The target is an MmcQ/YjbR family DNA-binding protein from Williamsia.

Target sequence: MTLSWESLCARAVELPEVTIGDHHGMGAIRFRKNVLATRPDDVVVRIMVAEDQIDETVAEFDWCTTVMWGAKPSAVAVTLAEADPEVVFDLLTDAWRRRAPKTMVARFDGL

Starting minibinder: QLSYRDLRDGLRFYDWARRNVPDAEEAKRRLVRYYRRRYGERGGRYIRDAIEIYEEKVADDPDYDLDDNEDDIISNALL

In silico complex, binder last:
Amino acid sequence: MTLSWESLCARAVELPEVTIGDHHGMGAIRFRKNVLATRPDDVVVRIMVAEDQIDETVAEFDWCTTVMWGAKPSAVAVTLAEADPEVVFDLLTDAWRRRAPKTMVARFDGL
Amino acid sequence: QLSYRDLRDGLRFYDWARRNVPDAEEAKRRLVRYYRRRYGERGGRYIRDAIEIYEEKVADDPDYDLDDNEDDIISNALL
Repeated sequence: MTLSWESLCARAVELPEVTIGDHHGMGAIRFRKNVLATRPDDVVVRIMVAEDQIDETVAEFDWCTTVMWGAKPSAVAVTLAEADPEVVFDLLTDAWRRRAPKTMVARFDGL
Repeated sequence: QLSYRDLRDGLRFYDWARRNVPDAEEAKRRLVRYYRRRYGERGGRYIRDAIEIYEEKVADDPDYDLDDNEDDIISNALL
């Protein structure tokens, strides 16, 4: 029912070659060297949403905000206590799709 | 303080080095050391992370174009 870092990680490792690790002292969900999500604190998870999809994602869900680096939008912060778990897992899966080789993605999607 | 532009400049330097110098790994080590000294341990880690993400992409696709993709790499390293 309520999304937690633990439940997100449990779903995440079902994706091919996804692991749980560390990124600059934060819990992180990774595909190989790439970072798909980080846990900066107990409140939010940052997810590597495509730059051209950030504004739409934040506009659609009031539990999402834009992560900025200086003036540059770079990711989406998701408030765990308020988020729809299936939407968050879909965002994570899409982040994985953008990083994974096309043949791996096709196999995962049954194509 | 380490800026987005600082990471972009370092990554561009690494891309030049891997194409032009005999020992790209030494260039990488020197660049990481420079960022560590100038921006602290986190600076060294950030530039190393960006370079390693880029290295993995190039290994998978030798035609991977840094110019089209540097923002994604840097945002990933900063996440």

Every structure and every change in binding here was computed from a model of the interface, not measured.

## Candidate 1

With Ile74 to Val in place, the binder roughly matched the starting design in predicted affinity. Neither side chain, on the binder's fourth helix, kept up any contact with the target, so the missing methyl group probably mattered little. The starting design stayed.

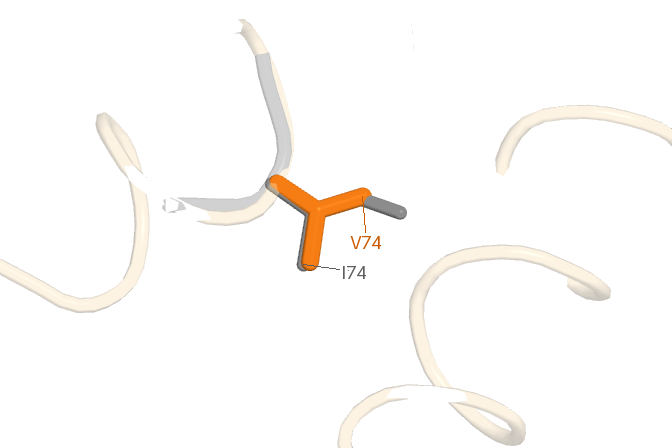
Ile74 to Val, with the old side chain gray and the new one orange; target residues, blue in other close-ups, are too distant to appear. Only one of the repeated predictions is pictured each time, with dashes for its possible hydrogen bonds; only those that persist from model to model count as bonds in the text.

## Candidate 2

The mutation was Glu56 to Ser, and the predicted hold on the target was tighter. On helix 3, the glutamate had rested against the target's Arg32 and Lys33, hydrogen bonding to Asn34 and the Lys33 backbone. Serine kept only the packing against Lys33, which the binder's Glu52 now joined. These contacts don't readily explain the gain, but Ser56 was carried forward.

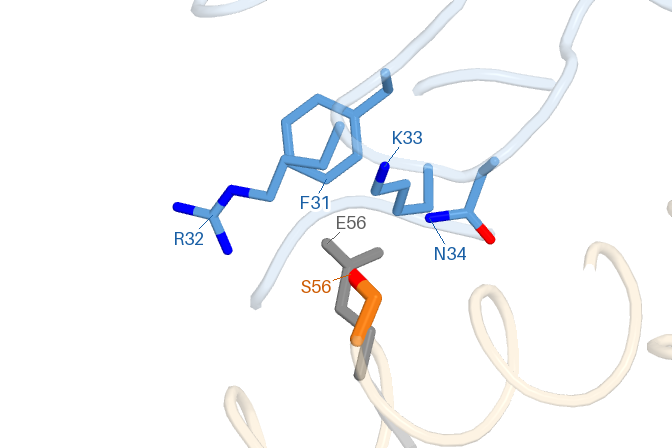
Glu56 to Ser, beside the target's Arg32, Lys33 and Asn34.

## Candidate 3

Asn76 to Leu was likely a major setback for predicted binding. This helix 4 asparagine had nestled among the target's Val35, Met48 and Arg99, hydrogen bonding to the Val35 backbone. Leucine is similar in size but cannot make that bond, which may explain the loss, although the variant could not be placed reliably on the target. Asn76 stayed.

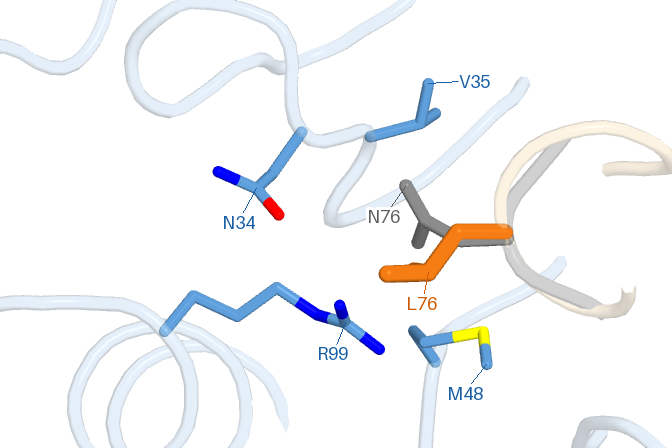
Asn76 to Leu, laid onto the earlier design's pose, near the target's Val35, Met48 and Arg99.

## Candidate 4

Predicted affinity after Ser75 to Asn stood below that of the best design so far. The serine, on helix 4, had leaned on the target's Ser74. Asparagine also reached the target's Met48, while the binder's Glu52 lost its packing against target Lys33. Perhaps the larger side chain nudged the binder out of position. It was dropped.

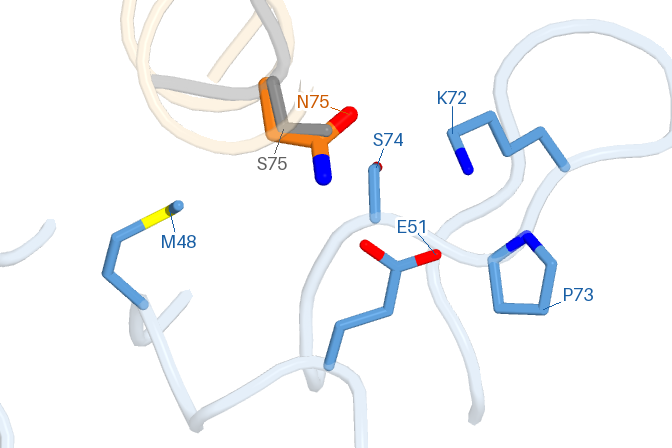
Ser75 to Asn, with the target's Met48 and Ser74.

## Candidate 5

It seemed that Asp72 to Trp left modelled affinity far lower. The aspartate, on helix 4, had formed a salt bridge with the target's Arg99. Tryptophan offers bulk and no charge, presumably a poor trade beside an arginine, though no dependable bound structure emerged to confirm that. Asp72 remained.

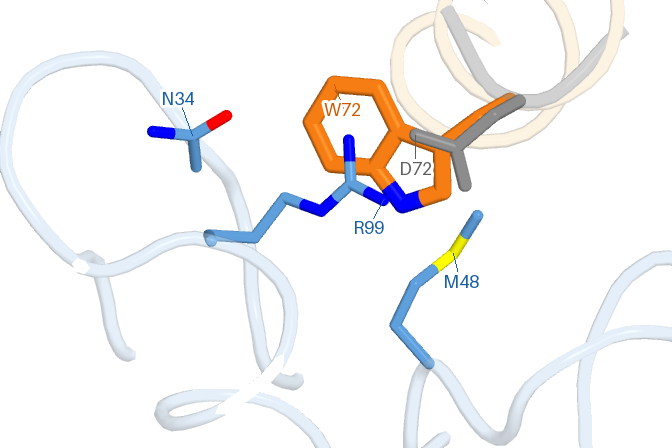
Asp72 to Trp, near the target's Asn34, Met48 and Arg99.

## Candidate 6

With Glu70 to Ala in place, the binder was predicted to outperform the best design so far. Neither residue at this helix 4 position touched the target consistently. Next door, however, the binder's Asp71 no longer sat close to the target's Glu51, so eased repulsion between negative charges is a plausible reason. Ala70 was kept alongside Ser56.

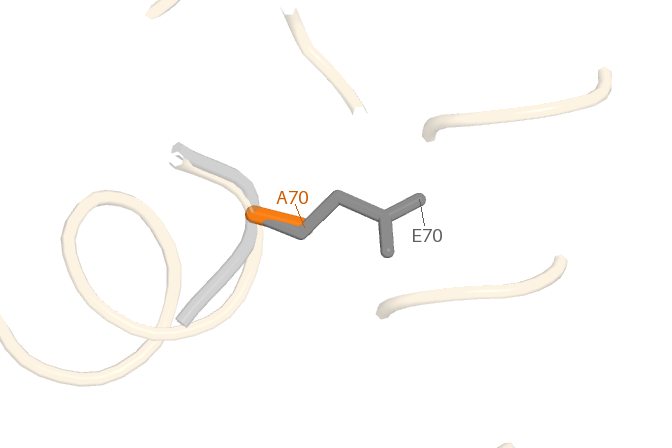
Glu70 to Ala, with no target residue near enough to draw.

## Candidate 7

The mutation was Ser75 to Asn again, now with Ala70 present, and the computed hold was much looser. Beyond serine's contact with the target's Ser74, asparagine added packing against Met48 and a hydrogen bond to Glu51. But the binder's Asp71 was back near that glutamate, possibly restoring the repulsion. Serine stayed.

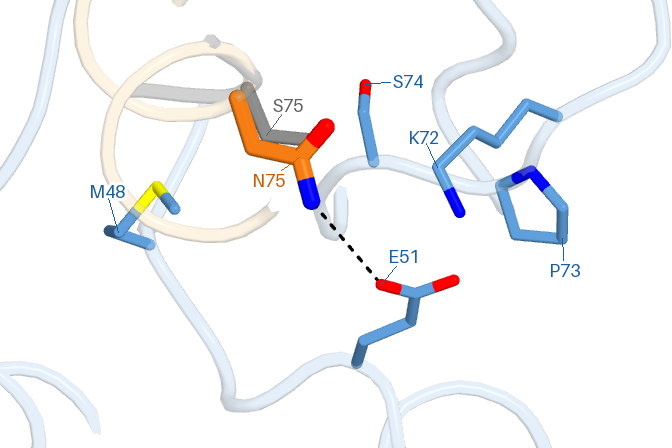
Ser75 to Asn, among the target's Met48, Glu51 and Ser74.

## Candidate 8

Tyr4 to Met was, by prediction, a likely step backward. On helix 1, both side chains lay against the target's Trp69 and Lys72. The partners were unchanged, but a flat aromatic ring may fit against tryptophan and the lysine's carbon chain better than flexible methionine does. Tyr4 was retained.

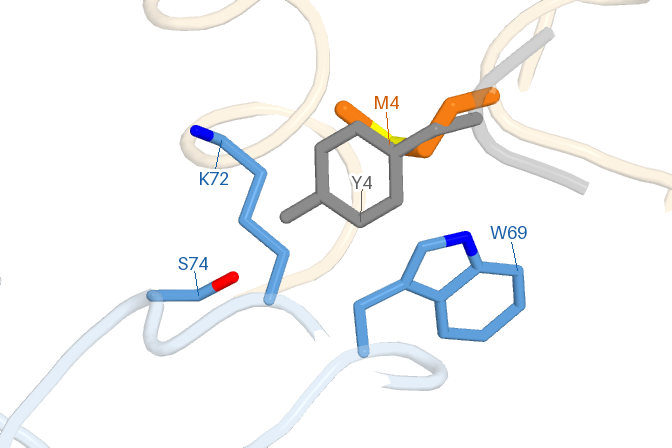
Tyr4 to Met, beside the target's Trp69 and Lys72.

## Candidate 9

Modelled affinity after Leu78 to Val fell below that of the best design so far. Both residues, on helix 4, touched the target's Trp69. Some contacts appeared elsewhere, but the binder's Asp49 lost its hydrogen bond to target His24, and the binder's Leu79 came away from target Val35 and Ala37. The shorter, beta-branched valine may have reseated the helix end. Leucine stayed.

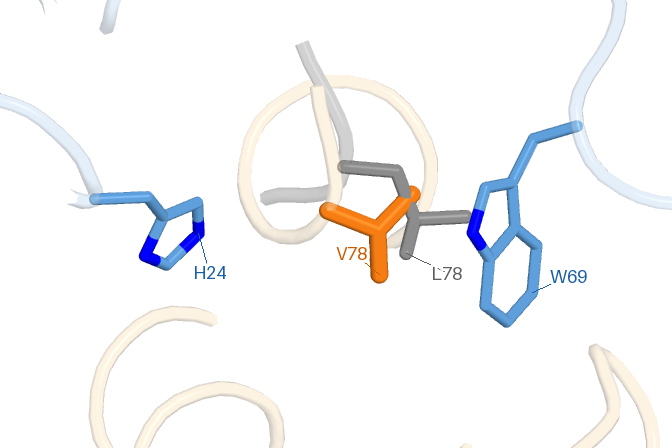
Leu78 to Val, with the target's His24 and Trp69.

## Candidate 10

It appeared that Lys57 to Gln left predicted affinity higher. The lysine, on helix 3, had held a positive charge near the target's Arg99. Neutral glutamine instead hydrogen bonded to that arginine's backbone and to target Asn34, apparently turning repulsion into attraction. The binder also gained a backbone hydrogen bond from Leu2 to target Trp69, and packing from Asp60 onto target Pro101. Gln57 joined Ser56 and Ala70.

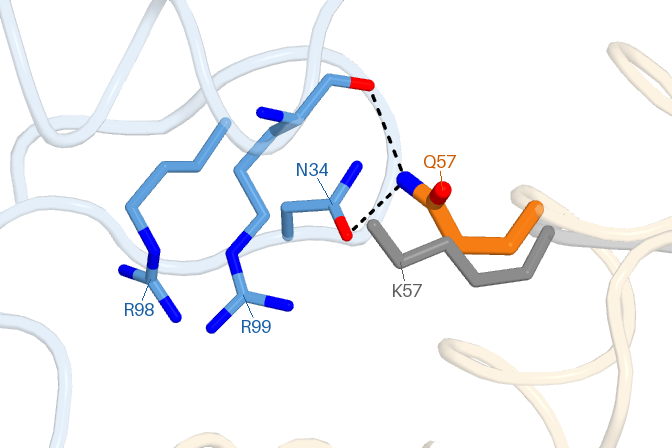
Lys57 to Gln, near the target's Asn34, Arg98 and Arg99.

## Candidate 11

With Asp72 to Tyr in place, the binder was predicted to fall far short of the best design so far. By now the aspartate formed salt bridges with the target's Arg98 and Arg99. Tyrosine hydrogen bonded to the target's Asn34 and lay against Met48 and Arg99, but that seemingly could not replace the charge pairing. Aspartate stayed.

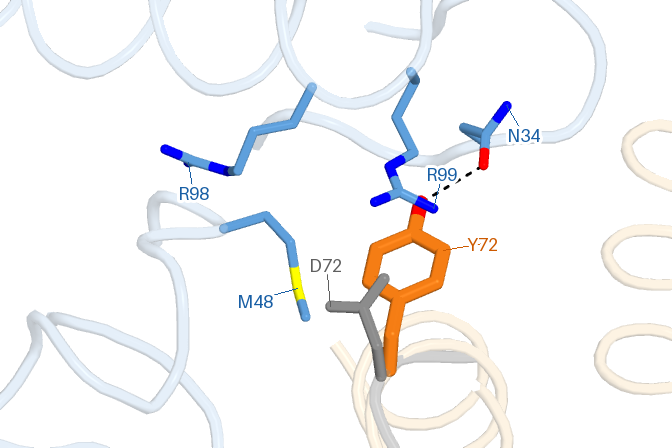
Asp72 to Tyr, among the target's Asn34, Met48, Arg98 and Arg99.

## Candidate 12

The mutation was Leu79 to Met, and the expected hold was neither tighter nor looser. At the binder's tail, methionine kept leucine's packing against the target's Val35, Ala37, Arg46 and Met48, and traded Thr38 for Ile47. Its backbone still hydrogen bonded to target Thr38 and Arg46. Either hydrophobic side chain seemed to suit this patch, and leucine remained.

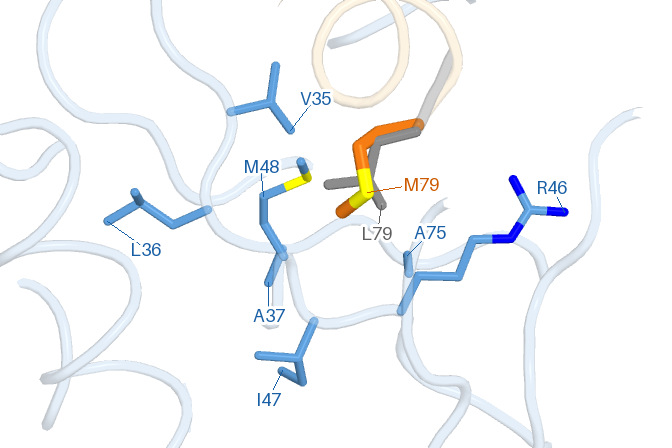
Leu79 to Met, with the target's Val35, Ala37, Arg46, Ile47 and Met48.

## Candidate 13

Ser75 to Met was likely a large setback for computed binding. Serine now sat against both Met48 and Ser74 of the target. Methionine kept Ser74 but exchanged Met48 for Glu51, putting a greasy chain beside a charge. The space was probably too small for it, and it was discarded.

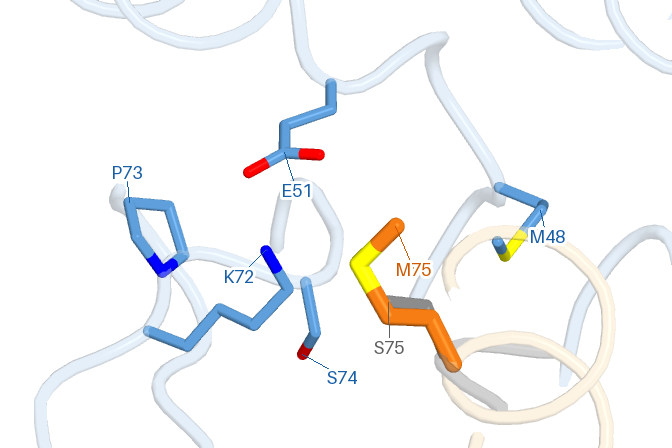
Ser75 to Met, near the target's Met48, Glu51 and Ser74.

## Candidate 14

Predicted affinity after Tyr46 to Leu stood about level with that of the best design so far. The helix 3 tyrosine had pressed against the target's His24 and Trp69, whereas leucine only grazed His24. The binder's Leu2 switched from hydrogen bonding with Trp69 to packing against it. Either that compensated or the ring had contributed little. Tyr46 stayed.

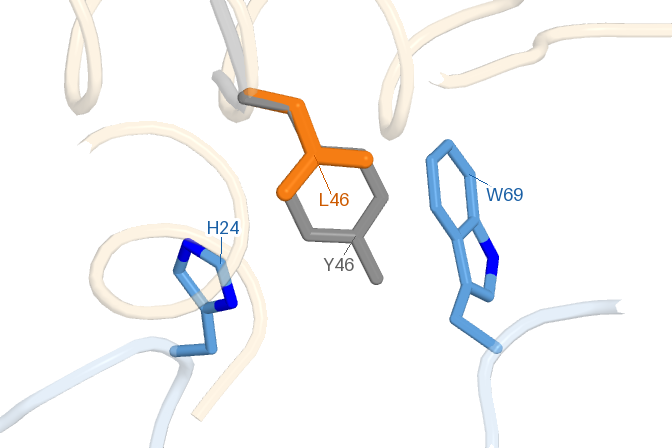
Tyr46 to Leu, beside the target's His24 and Trp69.

## Candidate 15

It seemed that Ser75 to Phe left computed affinity much lower. The ring still touched the target's Ser74 but met Lys72 in place of Met48, and the binder's Leu2 and Tyr46 lost their contacts with target Trp69. That suggests bulk here disturbed the wider interface. Serine was kept.

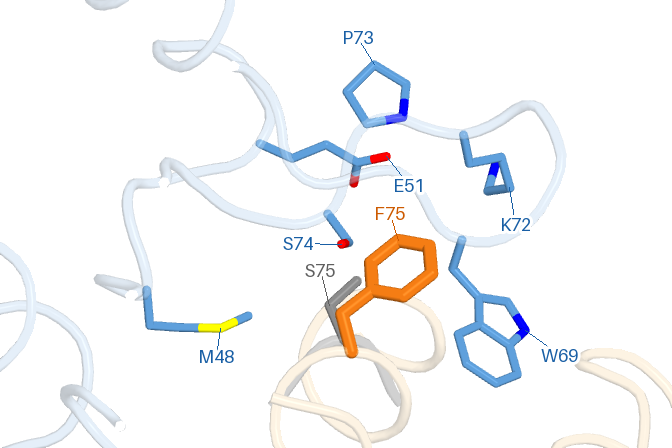
Ser75 to Phe, among the target's Met48, Trp69, Lys72 and Ser74.

## Candidate 16

With Arg45 to Thr in place, the binder was expected to roughly equal the best design so far. The arginine, on helix 3, had rested on the target's His24, which threonine scarcely reached. Binder contacts from Leu2 to target Trp69 and from Asp49 to target His23 also vanished, so none of these looked essential. Arg45 remained.

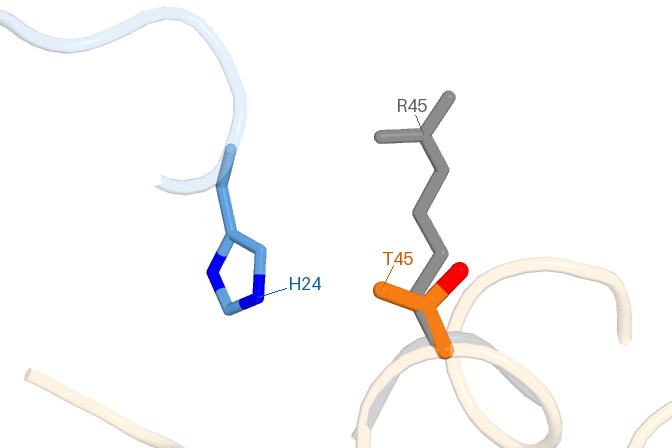
Arg45 to Thr, next to the target's His24.

## Candidate 17

The mutation was Ser75 to Asn, this time with Gln57 present, and the predicted hold was looser. Asparagine preserved serine's packing against the target's Met48 and Ser74 and added a hydrogen bond to Glu51, while the binder's Leu2 lost its bond to target Trp69. The new bond apparently did not pay for the extra size. Serine stayed.

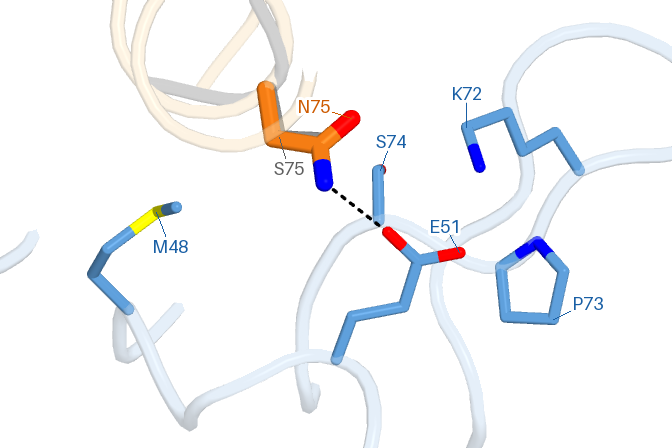
Ser75 to Asn, beside the target's Met48, Glu51 and Ser74.

## Candidate 18

Asp72 to Asn was likely a loss for modelled binding. Salt bridges to the target's Arg98 and Arg99 gave way to a hydrogen bond with Arg99. Because asparagine keeps nearly the same shape, this points to the negative charge itself as valuable. Asp72 was retained.

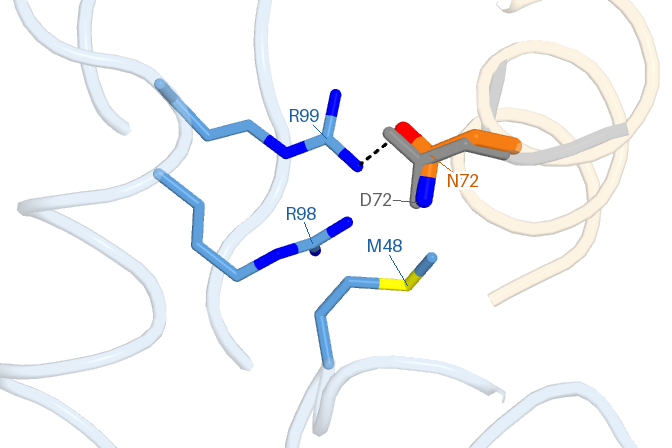
Asp72 to Asn, near the target's Met48, Arg98 and Arg99.

## What the predictions favor

The best design overall was candidate 10, carrying Glu56 to Ser, Glu70 to Ala and Lys57 to Gln. It was predicted to bind far better than the start, with a confidently modelled interface.

Final sequence: QLSYRDLRDGLRFYDWARRNVPDAEEAKRRLVRYYRRRYGERGGRYIRDAIEIYESQVADDPDYDLDDNADDIISNALL

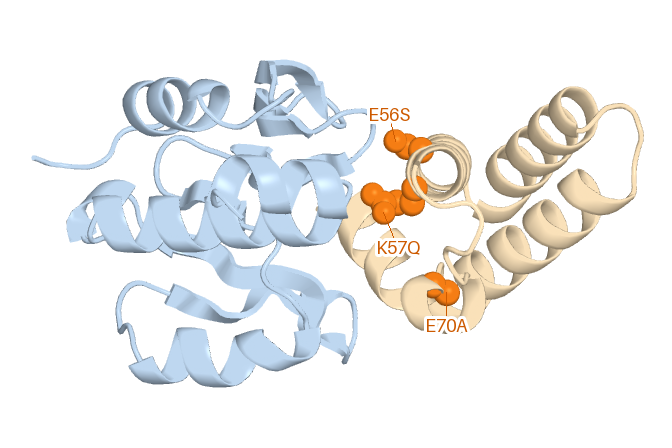
The final complex, with the target pale blue, the binder pale orange and the mutated side chains as orange spheres.

So what does this target want? The predictions favor an interface carried largely by the binder's fourth helix: a negative charge at 72 facing the target's Arg98 and Arg99, a small serine at 75, and an asparagine at 76 bonding to the target's Val35 backbone. Against the target's Trp69, they prefer leucine to valine at binder position 78, and tyrosine to methionine at 4.

Around that core, they favor serine at binder position 56, a neutral hydrogen bonder at 57 and alanine at 70. Leucine or methionine serves at 79, and positions 45, 46 and 74 each tolerated the substitution tried.

They argue against enlarging the binder's Ser75, neutralizing Asp72 (especially with a bulky ring), making Asn76 hydrophobic, or placing like charges beside the target's Arg99 and Glu51.